The target is the nascent polypeptide-associated complex protein, or possibly one domain of it: MLGGMNPAKMQGMMKKMGISQTPLNVRRVVFEMDDTNLVINDPQVLKVMMQGQETYQVTGEAEEESSEDFSEDDVSMVKEQTGKSEDEVRSALEETEGDIAEAIMKLKA

The starting binder is a nanobody, numbered sequentially along its chain: QVQLVESGGGLVQPGGSLRLSCAASGFISSIVETNWYRQVPGQGLEWVTSIRKGGRTFYADSVKGRFTVSRDNPKSTVSLQMNSLKPEDTGVYYCMALVYVVKLTEHWGQGTQVTVSS

Predicted complex (target, then binder):
Amino acid sequence: MLGGMNPAKMQGMMKKMGISQTPLNVRRVVFEMDDTNLVINDPQVLKVMMQGQETYQVTGEAEEESSEDFSEDDVSMVKEQTGKSEDEVRSALEETEGDIAEAIMKLKA
Amino acid sequence: QVQLVESGGGLVQPGGSLRLSCAASGFISSIVETNWYRQVPGQGLEWVTSIRKGGRTFYADSVKGRFTVSRDNPKSTVSLQMNSLKPEDTGVYYCMALVYVVKLTEHWGQGTQVTVSS
Repeated sequence: MLGGMNPAKMQGMMKKMGISQTPLNVRRVVFEMDDTNLVINDPQVLKVMMQGQETYQVTGEAEEESSEDFSEDDVSMVKEQTGKSEDEVRSALEETEGDIAEAIMKLKA
Repeated sequence: QVQLVESGGGLVQPGGSLRLSCAASGFISSIVETNWYRQVPGQGLEWVTSIRKGGRTFYADSVKGRFTVSRDNPKSTVSLQMNSLKPEDTGVYYCMALVYVVKLTEHWGQGTQVTVSS
């Protein structure tokens, strides 16, 4: 039975087996994928060292985020600055992949 | 108000490197994008590179692979590492910050001269 072993003894036994676990204070983990991002907010993250191999265990609820290069706030900013239609602004931001200054230059040209 | 000061320009031989800095002061948390432009002799103002507040970077085709833009948030500084410099990179380099508070405004530095010549 695993019961009855105090924490210091358990830690000592794991170290002798070459296993260590270090909690990391992480606010957000992002997996950047081709079409979308997978985001875990306020995860529990453990850095696990096992026989010289470094791994990270991430626990939490994952949510998909768009991999869009710009936000609705970006659209509003550029629309206000240029006076162009929302469709024109979105097209420019798509062409510049979210570069705000270059999108504005395209729209004012 | 946001103020920008460029530094790091100079004379360098072809194939050499320079590192430009753009130090920002004032209401820097409202900067949404910092940009590098250059004024090349005989040509208009040319976009070189940009870095978004979130860290995403953009490069003109003519500098991809040779230039790297980065940001040091604690120092409120944007840096431009220029490697493998060519004579056609010669010009006055300006940083420009896009600042959004109530409306979007442009804030320009005074520029720094980069000369690539033997």

All structures and changes in binding described here come from computer predictions of each variant's interface, not from measurements.

## Round 1

What happens when the binder takes Glu33 to Gln, Arg52 to Lys, Val101 to Ile and Val102 to Gly?

The modelled interaction stays about the same, and the starting design remains the running best. In CDR1, Glu33 sits near a like charge, the target's Asp99, whereas neutral Gln33 hydrogen-bonds to it. In CDR2, Lys52 preserves the salt bridge to target Asp74. Binder positions 101 and 102 hardly engage the target. Framework Trp47 loses its packing on target Glu102, which may offset any benefit.

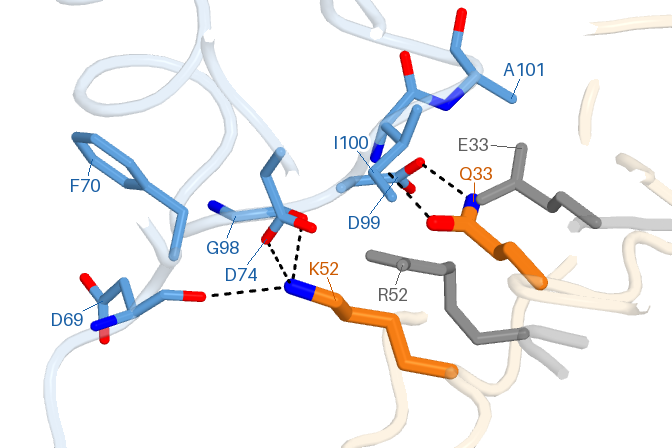
Glu33 to Gln and Arg52 to Lys near target Asp74, Asp99 and Ile100, with old side chains gray, new ones orange and target residues blue. In every panel, a dashed line is a polar contact in that particular model; the discussion ignores those that don't recur across predictions.

## Round 2

How does the binder fare with Ser50 to Arg, Arg56 to Lys and Tyr100 to Lys?

The modelled interaction gets stronger, making this the running best. In CDR2, Arg50 replaces serine's hydrogen bond to target Asp99 with packing and a salt bridge. In CDR3, Lys100 rests on target Met77, as tyrosine did, and also pairs with Glu80. The pose shifts, and Lys56 trades a salt bridge with target Asp69 for backbone hydrogen bonds along Ser66 to Glu68. The added positive charges plausibly suit this acidic surface, though no mutation can be credited alone.

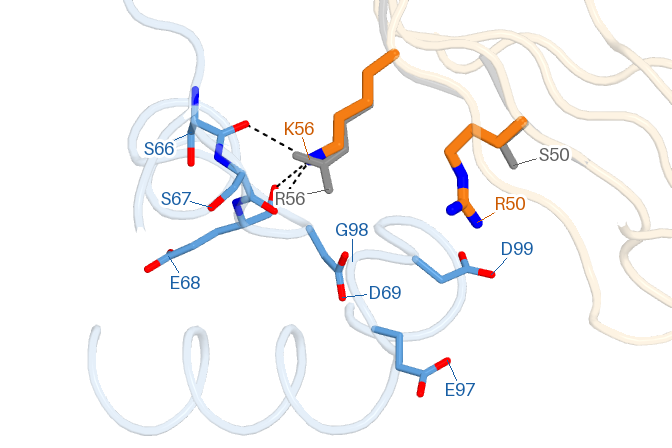
Arg56 to Lys and Ser50 to Arg near target Ser66 to Asp69 and Asp99, with the old binder overlaid on the new pose.

## Round 3

What comes of combining Glu33 to Gln, Arg52 to Lys and Gly54 to Tyr?

Together they are predicted to improve binding, and all are carried forward. Glu33 only grazes target Ile100 in this pose, but Gln33 packs against it and hydrogen-bonds to its backbone and to Asp99. Lys52 keeps the bridge to target Asp74 and adds a bond to the Gly98 backbone, while Lys56 now pairs with target Asp69. Tyr54 makes little contact. Gln33 and Lys52 brought no net gain in round 1, so their value may depend on the accompanying residues.

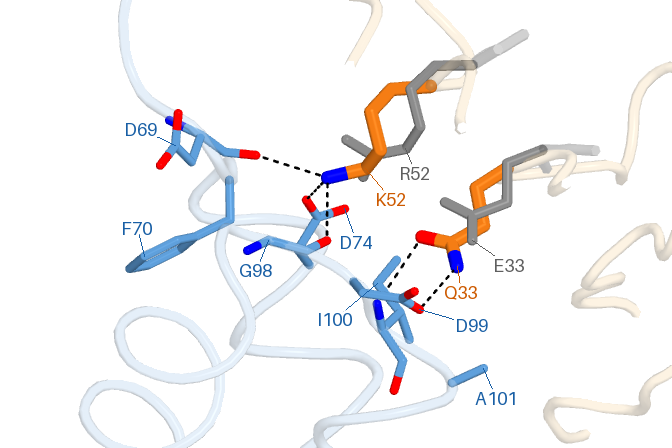
Arg52 to Lys and Glu33 to Gln beside target Asp74, Gly98, Asp99 and Ile100.

## Round 4

Where do Asn35 to Asp, Val102 to Leu, Lys103 to Met and Leu104 to Ile lead?

The modelled interaction gets much weaker, so the running best stands. No reliable pose emerges from which to read new contacts. The binder's Asn35 had hydrogen-bonded to target Asp99, and an aspartate there would bring like charges together. That is a plausible cause, but the CDR3 mutations could contribute.

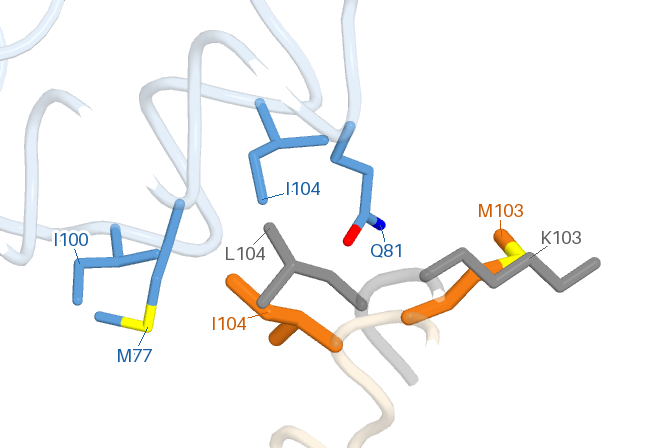
Leu104 to Ile and Lys103 to Met near target Met77, Gln81 and Ile104.

## Round 5

What do Phe58 to Asn, Val102 to Asp, Lys103 to Arg and Leu104 to Ile do?

They strengthen the modelled interaction and join the running best. In CDR2, Asn58 hydrogen-bonds to target Asp69, where phenylalanine merely packed, and a polar partner may suit that carboxylate better. The binder's Ile104 retains leucine's packing against target Met77, Gln81 and Ile104. Asp102 stays peripheral, and Arg103 approaches the like-charged target Lys108, so the CDR3 contacts offer no clear explanation.

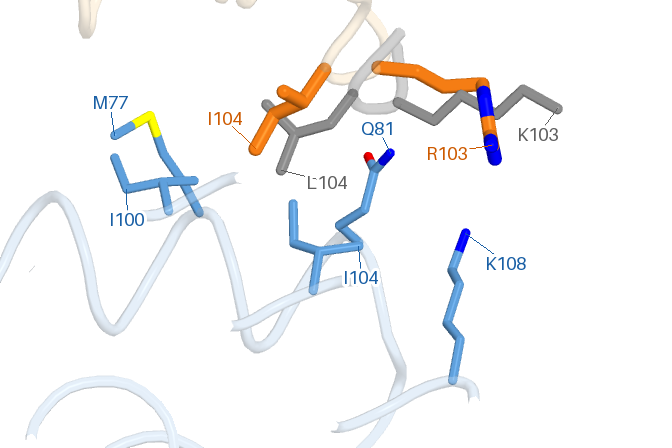
Leu104 to Ile and Lys103 to Arg near target Met77, Gln81, Ile104 and Lys108.

## Round 6

What is the effect of Arg50 to Ser, Lys56 to Arg, Arg103 to Lys and Ile104 to Leu?

These returns to starting residues are predicted to impair binding severely, and none is kept. Ser50 hydrogen-bonds to target Asp99 but cannot form arginine's salt bridge. The pose moves, binder Asn58 loses its bond to target Asp69, and binder Leu104 no longer packs on the target's Ile104. Arg56 still pairs with target Asp69, and the framework gains contacts with target Glu102, but apparently these do not compensate.

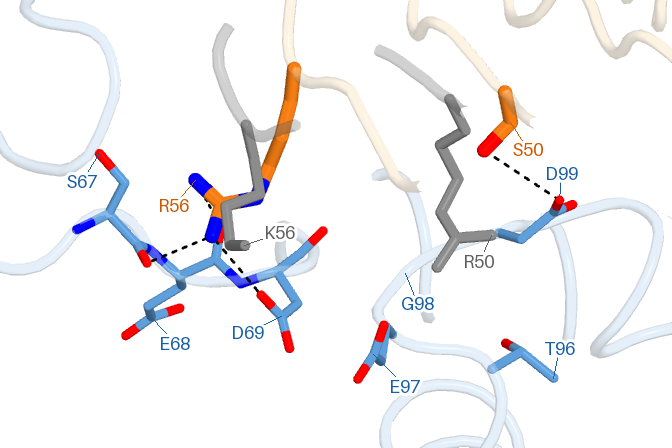
Lys56 to Arg and Arg50 to Ser near target Ser67 to Asp69, Glu97 and Asp99.

## Round 7

Does Ile28 to Thr change anything?

Predicted binding is essentially unchanged, and the running best keeps Ile28. Neither side chain at this CDR1 position makes lasting contact with the target, which probably explains why a more polar residue matters so little.

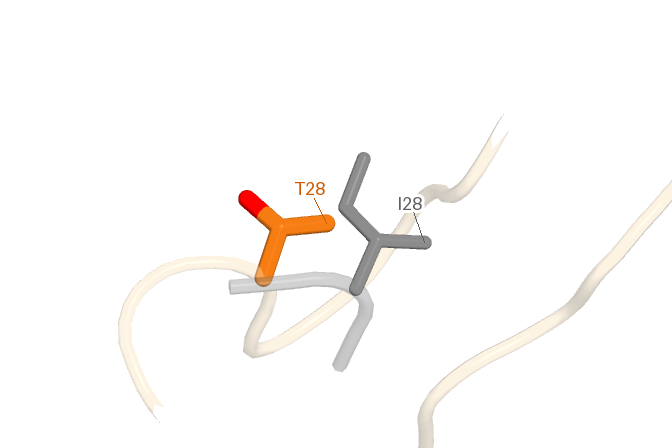
Ile28 to Thr, with no target residue close enough to draw.

## Round 8

How about Asn35 to Lys, Met96 to Ser, Leu98 to Tyr and Lys100 to Phe?

The modelled interaction weakens sharply, with no dependable pose, and the variant is dropped. Phe100 cannot keep lysine's salt bridge to target Glu80. Tyrosine may be too bulky where Leu98 fitted against target Ile100 and Ala101. The mutations also replace Asn35, a partner of target Asp99, so the blame cannot be assigned to one position.

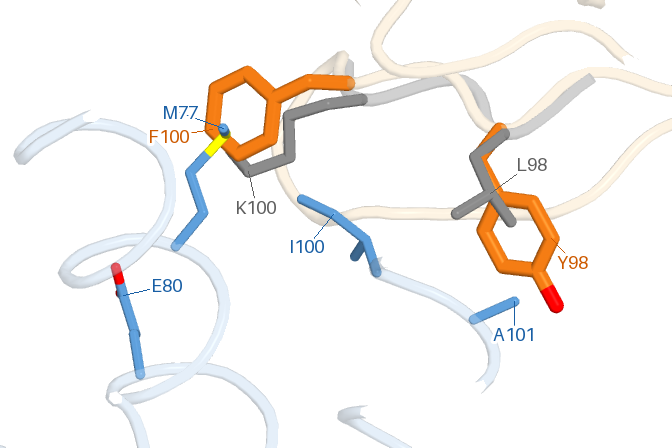
Lys100 to Phe and Leu98 to Tyr near target Met77, Glu80, Ile100 and Ala101.

## Round 9

What follows from Val32 to Pro, Gln33 to Leu, Lys56 to Ala and Ile104 to Leu?

Predicted binding falls steeply, leaving the running best in place. The new pose is too uncertain to interpret. However, leucine lacks the amide through which Gln33 bonded to target Asp99, and alanine cannot replace the charge pairing of Lys56 with target Asp69. Proline might also distort CDR1 where Val32 lay against target Met77.

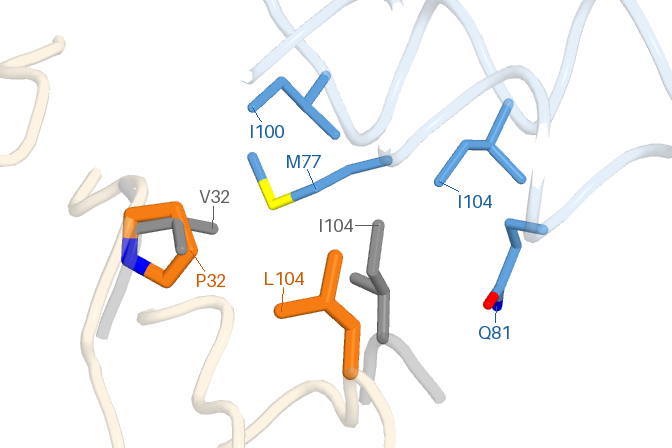
Ile104 to Leu and Val32 to Pro, overlaid on the earlier pose near target Met77, Gln81 and Ile104.

## Round 10

How does CDR2 respond to Arg50 to Ser, Lys52 to Tyr and Lys56 to His?

The modelled interaction becomes far weaker, and the mutations are discarded. The original side chains formed salt bridges with target Asp99, Asp74 and Asp69, respectively. Serine and tyrosine are neutral and histidine is mostly so, suggesting that lost charge pairing is why no convincing pose appears.

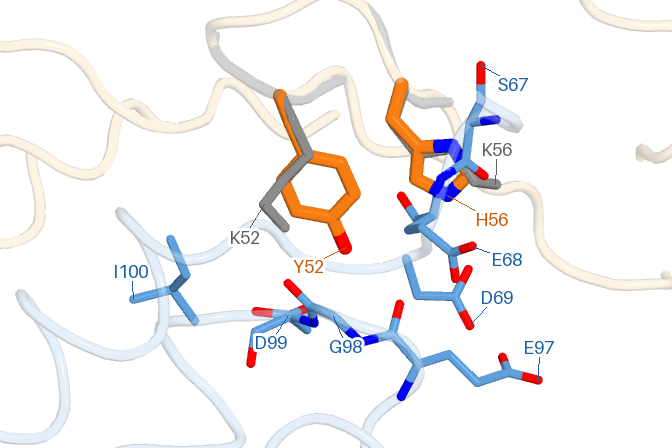
Lys52 to Tyr and Lys56 to His, overlaid on the earlier pose near target Glu68, Asp69 and Gly98.

## Round 11

And what about Leu98 to Met, Asp102 to Ser, Arg103 to Lys and Glu106 to Met in CDR3?

This set is predicted to impair binding and is not adopted. Met98 still meets target Ala101 but loses leucine's contact with Ile100, perhaps because the unbranched chain fits less snugly. Binder Asn58 also loses its hydrogen bond to target Asp69. The other mutated positions hardly touch the target, and relieving the like-charge approach to its Lys108 brings no net benefit.

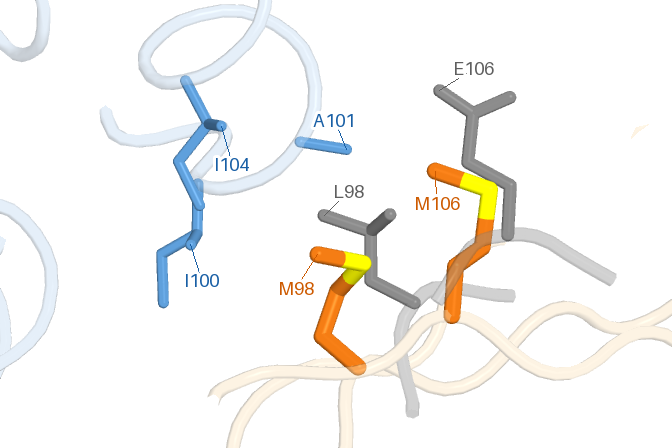
Leu98 to Met and Glu106 to Met near target Ile100, Ala101 and Ile104.

## Round 12

What does Lys53 to Gly do on its own?

The modelled interaction gets stronger, and Gly53 enters the running best. Neither residue holds a steady contact with the target, but the neighbouring Tyr54 now packs against target Asp74. Glycine allows backbone angles that other residues disfavor, so it may let CDR2 bend and bring the tyrosine into place.

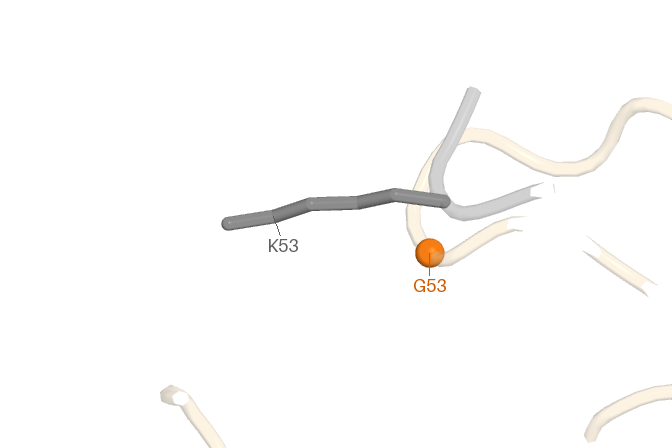
Lys53 to Gly, with no target residue near enough to show.

## Round 13

What happens with Tyr54 to Asp?

It weakens the modelled interaction, so tyrosine stays. In the running best, Tyr54 packs on target Ser71 and Asp74, hydrogen-bonding to the backbone of the first and the side chain of the second. Asp54 keeps none of this, and binder Asn58 loses its bond to target Asp69. A short, negative side chain is probably a poor match for this acidic patch.

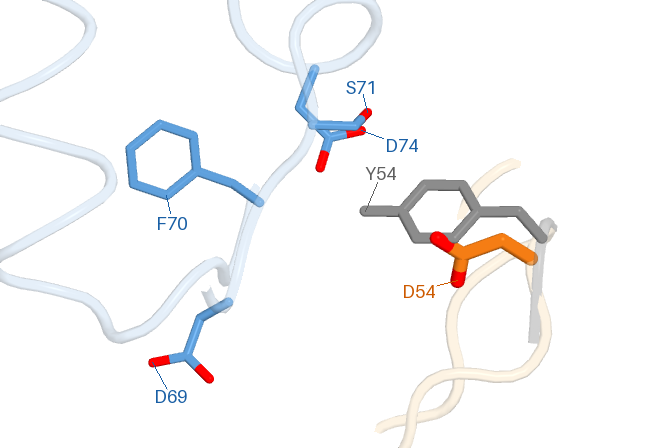
Tyr54 to Asp near target Asp69, Phe70, Ser71 and Asp74.

## Round 14

What results from Arg50 to Tyr, Lys52 to Asn, Tyr54 to Gly and Arg103 to Lys?

They are predicted to impair binding greatly, and the running best is unchanged. Without a trustworthy pose, only the old contacts offer clues. The mutations remove the charges that paired with target Asp99 and Asp74, along with the ring that lay on Ser71. Any of these losses could matter.

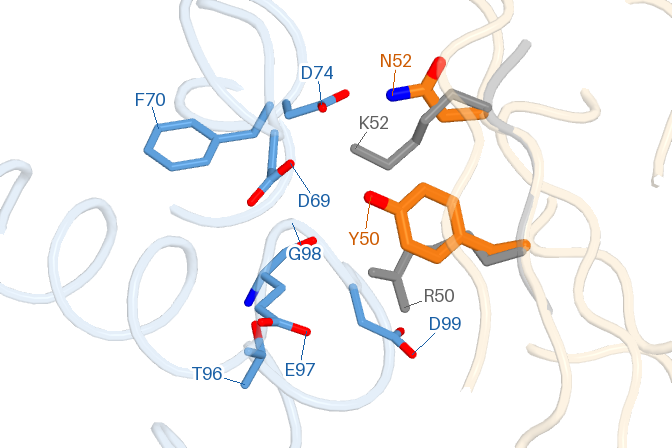
Arg50 to Tyr and Lys52 to Asn, overlaid on the earlier pose near target Asp74, Glu97 and Asp99.

## Round 15

How do Lys52 to Arg, Lys56 to Arg and Ile104 to Leu play out?

Although each is chemically conservative, the modelled interaction gets much weaker, and they are set aside. The salt bridges to target Asp74 and Asp69 survive, as does the packing at binder position 104. But Arg52 lacks lysine's hydrogen bonds to the backbone of target Asp69 and Gly98, and binder Tyr54 loses its hydrogen bonds and its packing on target Ser71. The larger arginine head groups may disturb the local fit despite carrying the same charge.

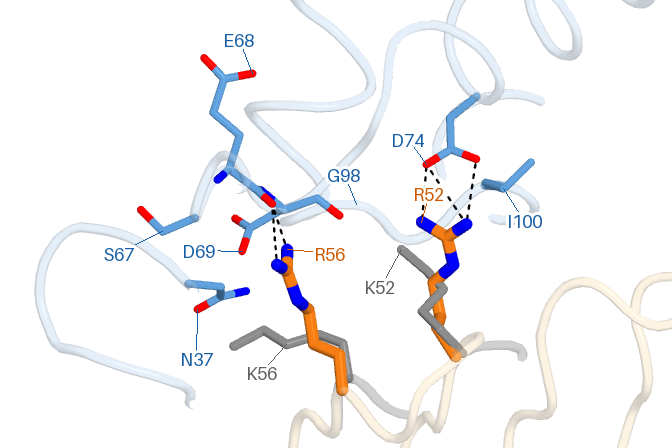
Lys52 to Arg and Lys56 to Arg near target Asp69, Asp74 and Gly98, with the old binder overlaid on the new pose.

## Round 16

What difference does Arg50 to Ala make?

Predicted binding suffers heavily, and Arg50 is retained. Alanine only brushes target Asp99, giving up the salt bridge, the packing and a hydrogen bond to the Glu97 backbone. Binder Trp47 and Asn58 pick up hydrogen bonds to those target residues, evidently without making up the loss. This lone mutation shows how much the modelled interface relies on Arg50, and may partly explain rounds 6, 10 and 14.

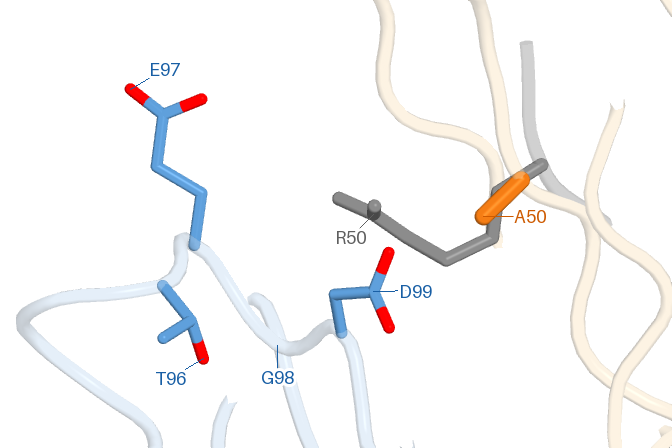
Arg50 to Ala beside target Thr96, Glu97, Gly98 and Asp99.

## Round 17

How does the design do with Lys52 to Leu, Tyr54 to Glu, Lys56 to His and Arg103 to Gln?

The modelled interaction is far weaker, no credible pose is found, and the running best holds. The binder gives up the lysines that paired with target Asp74 and Asp69, and gains a negative charge where Tyr54 met Asp74. Lost attraction and added repulsion are likely contributors.

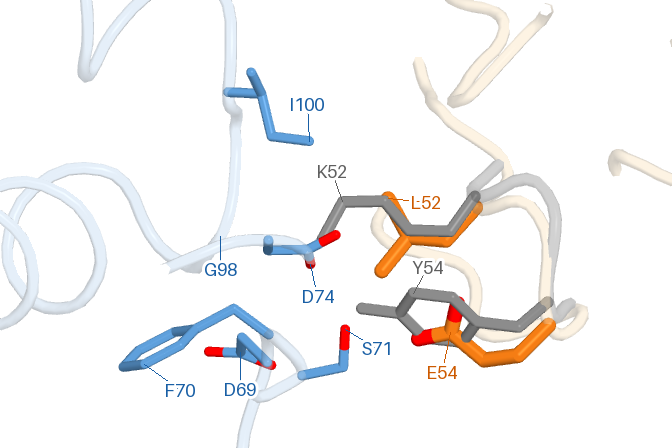
Lys52 to Leu and Tyr54 to Glu, overlaid on the earlier pose near target Asp69, Ser71 and Asp74.

## What the predictions favor

The best design overall comes from round 12 and combines the mutations of rounds 2, 3, 5 and 12. It has a confidently modelled interface and is predicted to bind far better than the start: QVQLVESGGGLVQPGGSLRLSCAASGFISSIVQTNWYRQVPGQGLEWVTRIKGYGKTNYADSVKGRFTVSRDNPKSTVSLQMNSLKPEDTGVYYCMALVKVDRITEHWGQGTQVTVSS

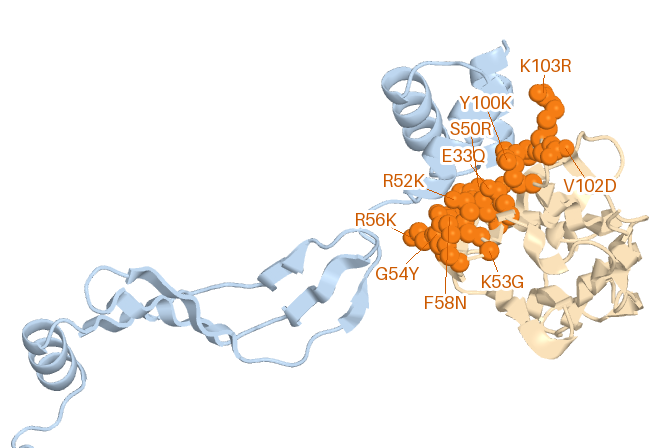
The whole final complex, with the target pale blue, the binder pale orange and side chains that differ from the start as orange spheres.

The predictions favor positive side chains placed against the target's acidic residues: binder Arg50 at Asp99, Lys52 at Asp74, Lys56 at Asp69 and Lys100 at Glu80. Arg50 has the most direct support, while the others were changed only in groups. Neutral amides complete the network, with binder Gln33 and Asn35 bonding to target Asp99, and binder Asn58 to target Asp69. The binder's Tyr54 lies against target Ser71 and Asp74, apparently helped by a flexible Gly53.

On the target's helices, branched hydrophobic side chains appear to fit. Binder Val32 meets Met77, binder Leu98 covers Ile100 and Ala101, and binder Ile104 packs against the target's Met77, Gln81 and Ile104.

The predictions argue against stripping positive charge from binder positions 50, 52 and 56, or placing acidic residues at 54 and probably 35. They also caution against treating arginine and lysine as interchangeable, since this target seems to select for shape and backbone hydrogen bonding as well as charge.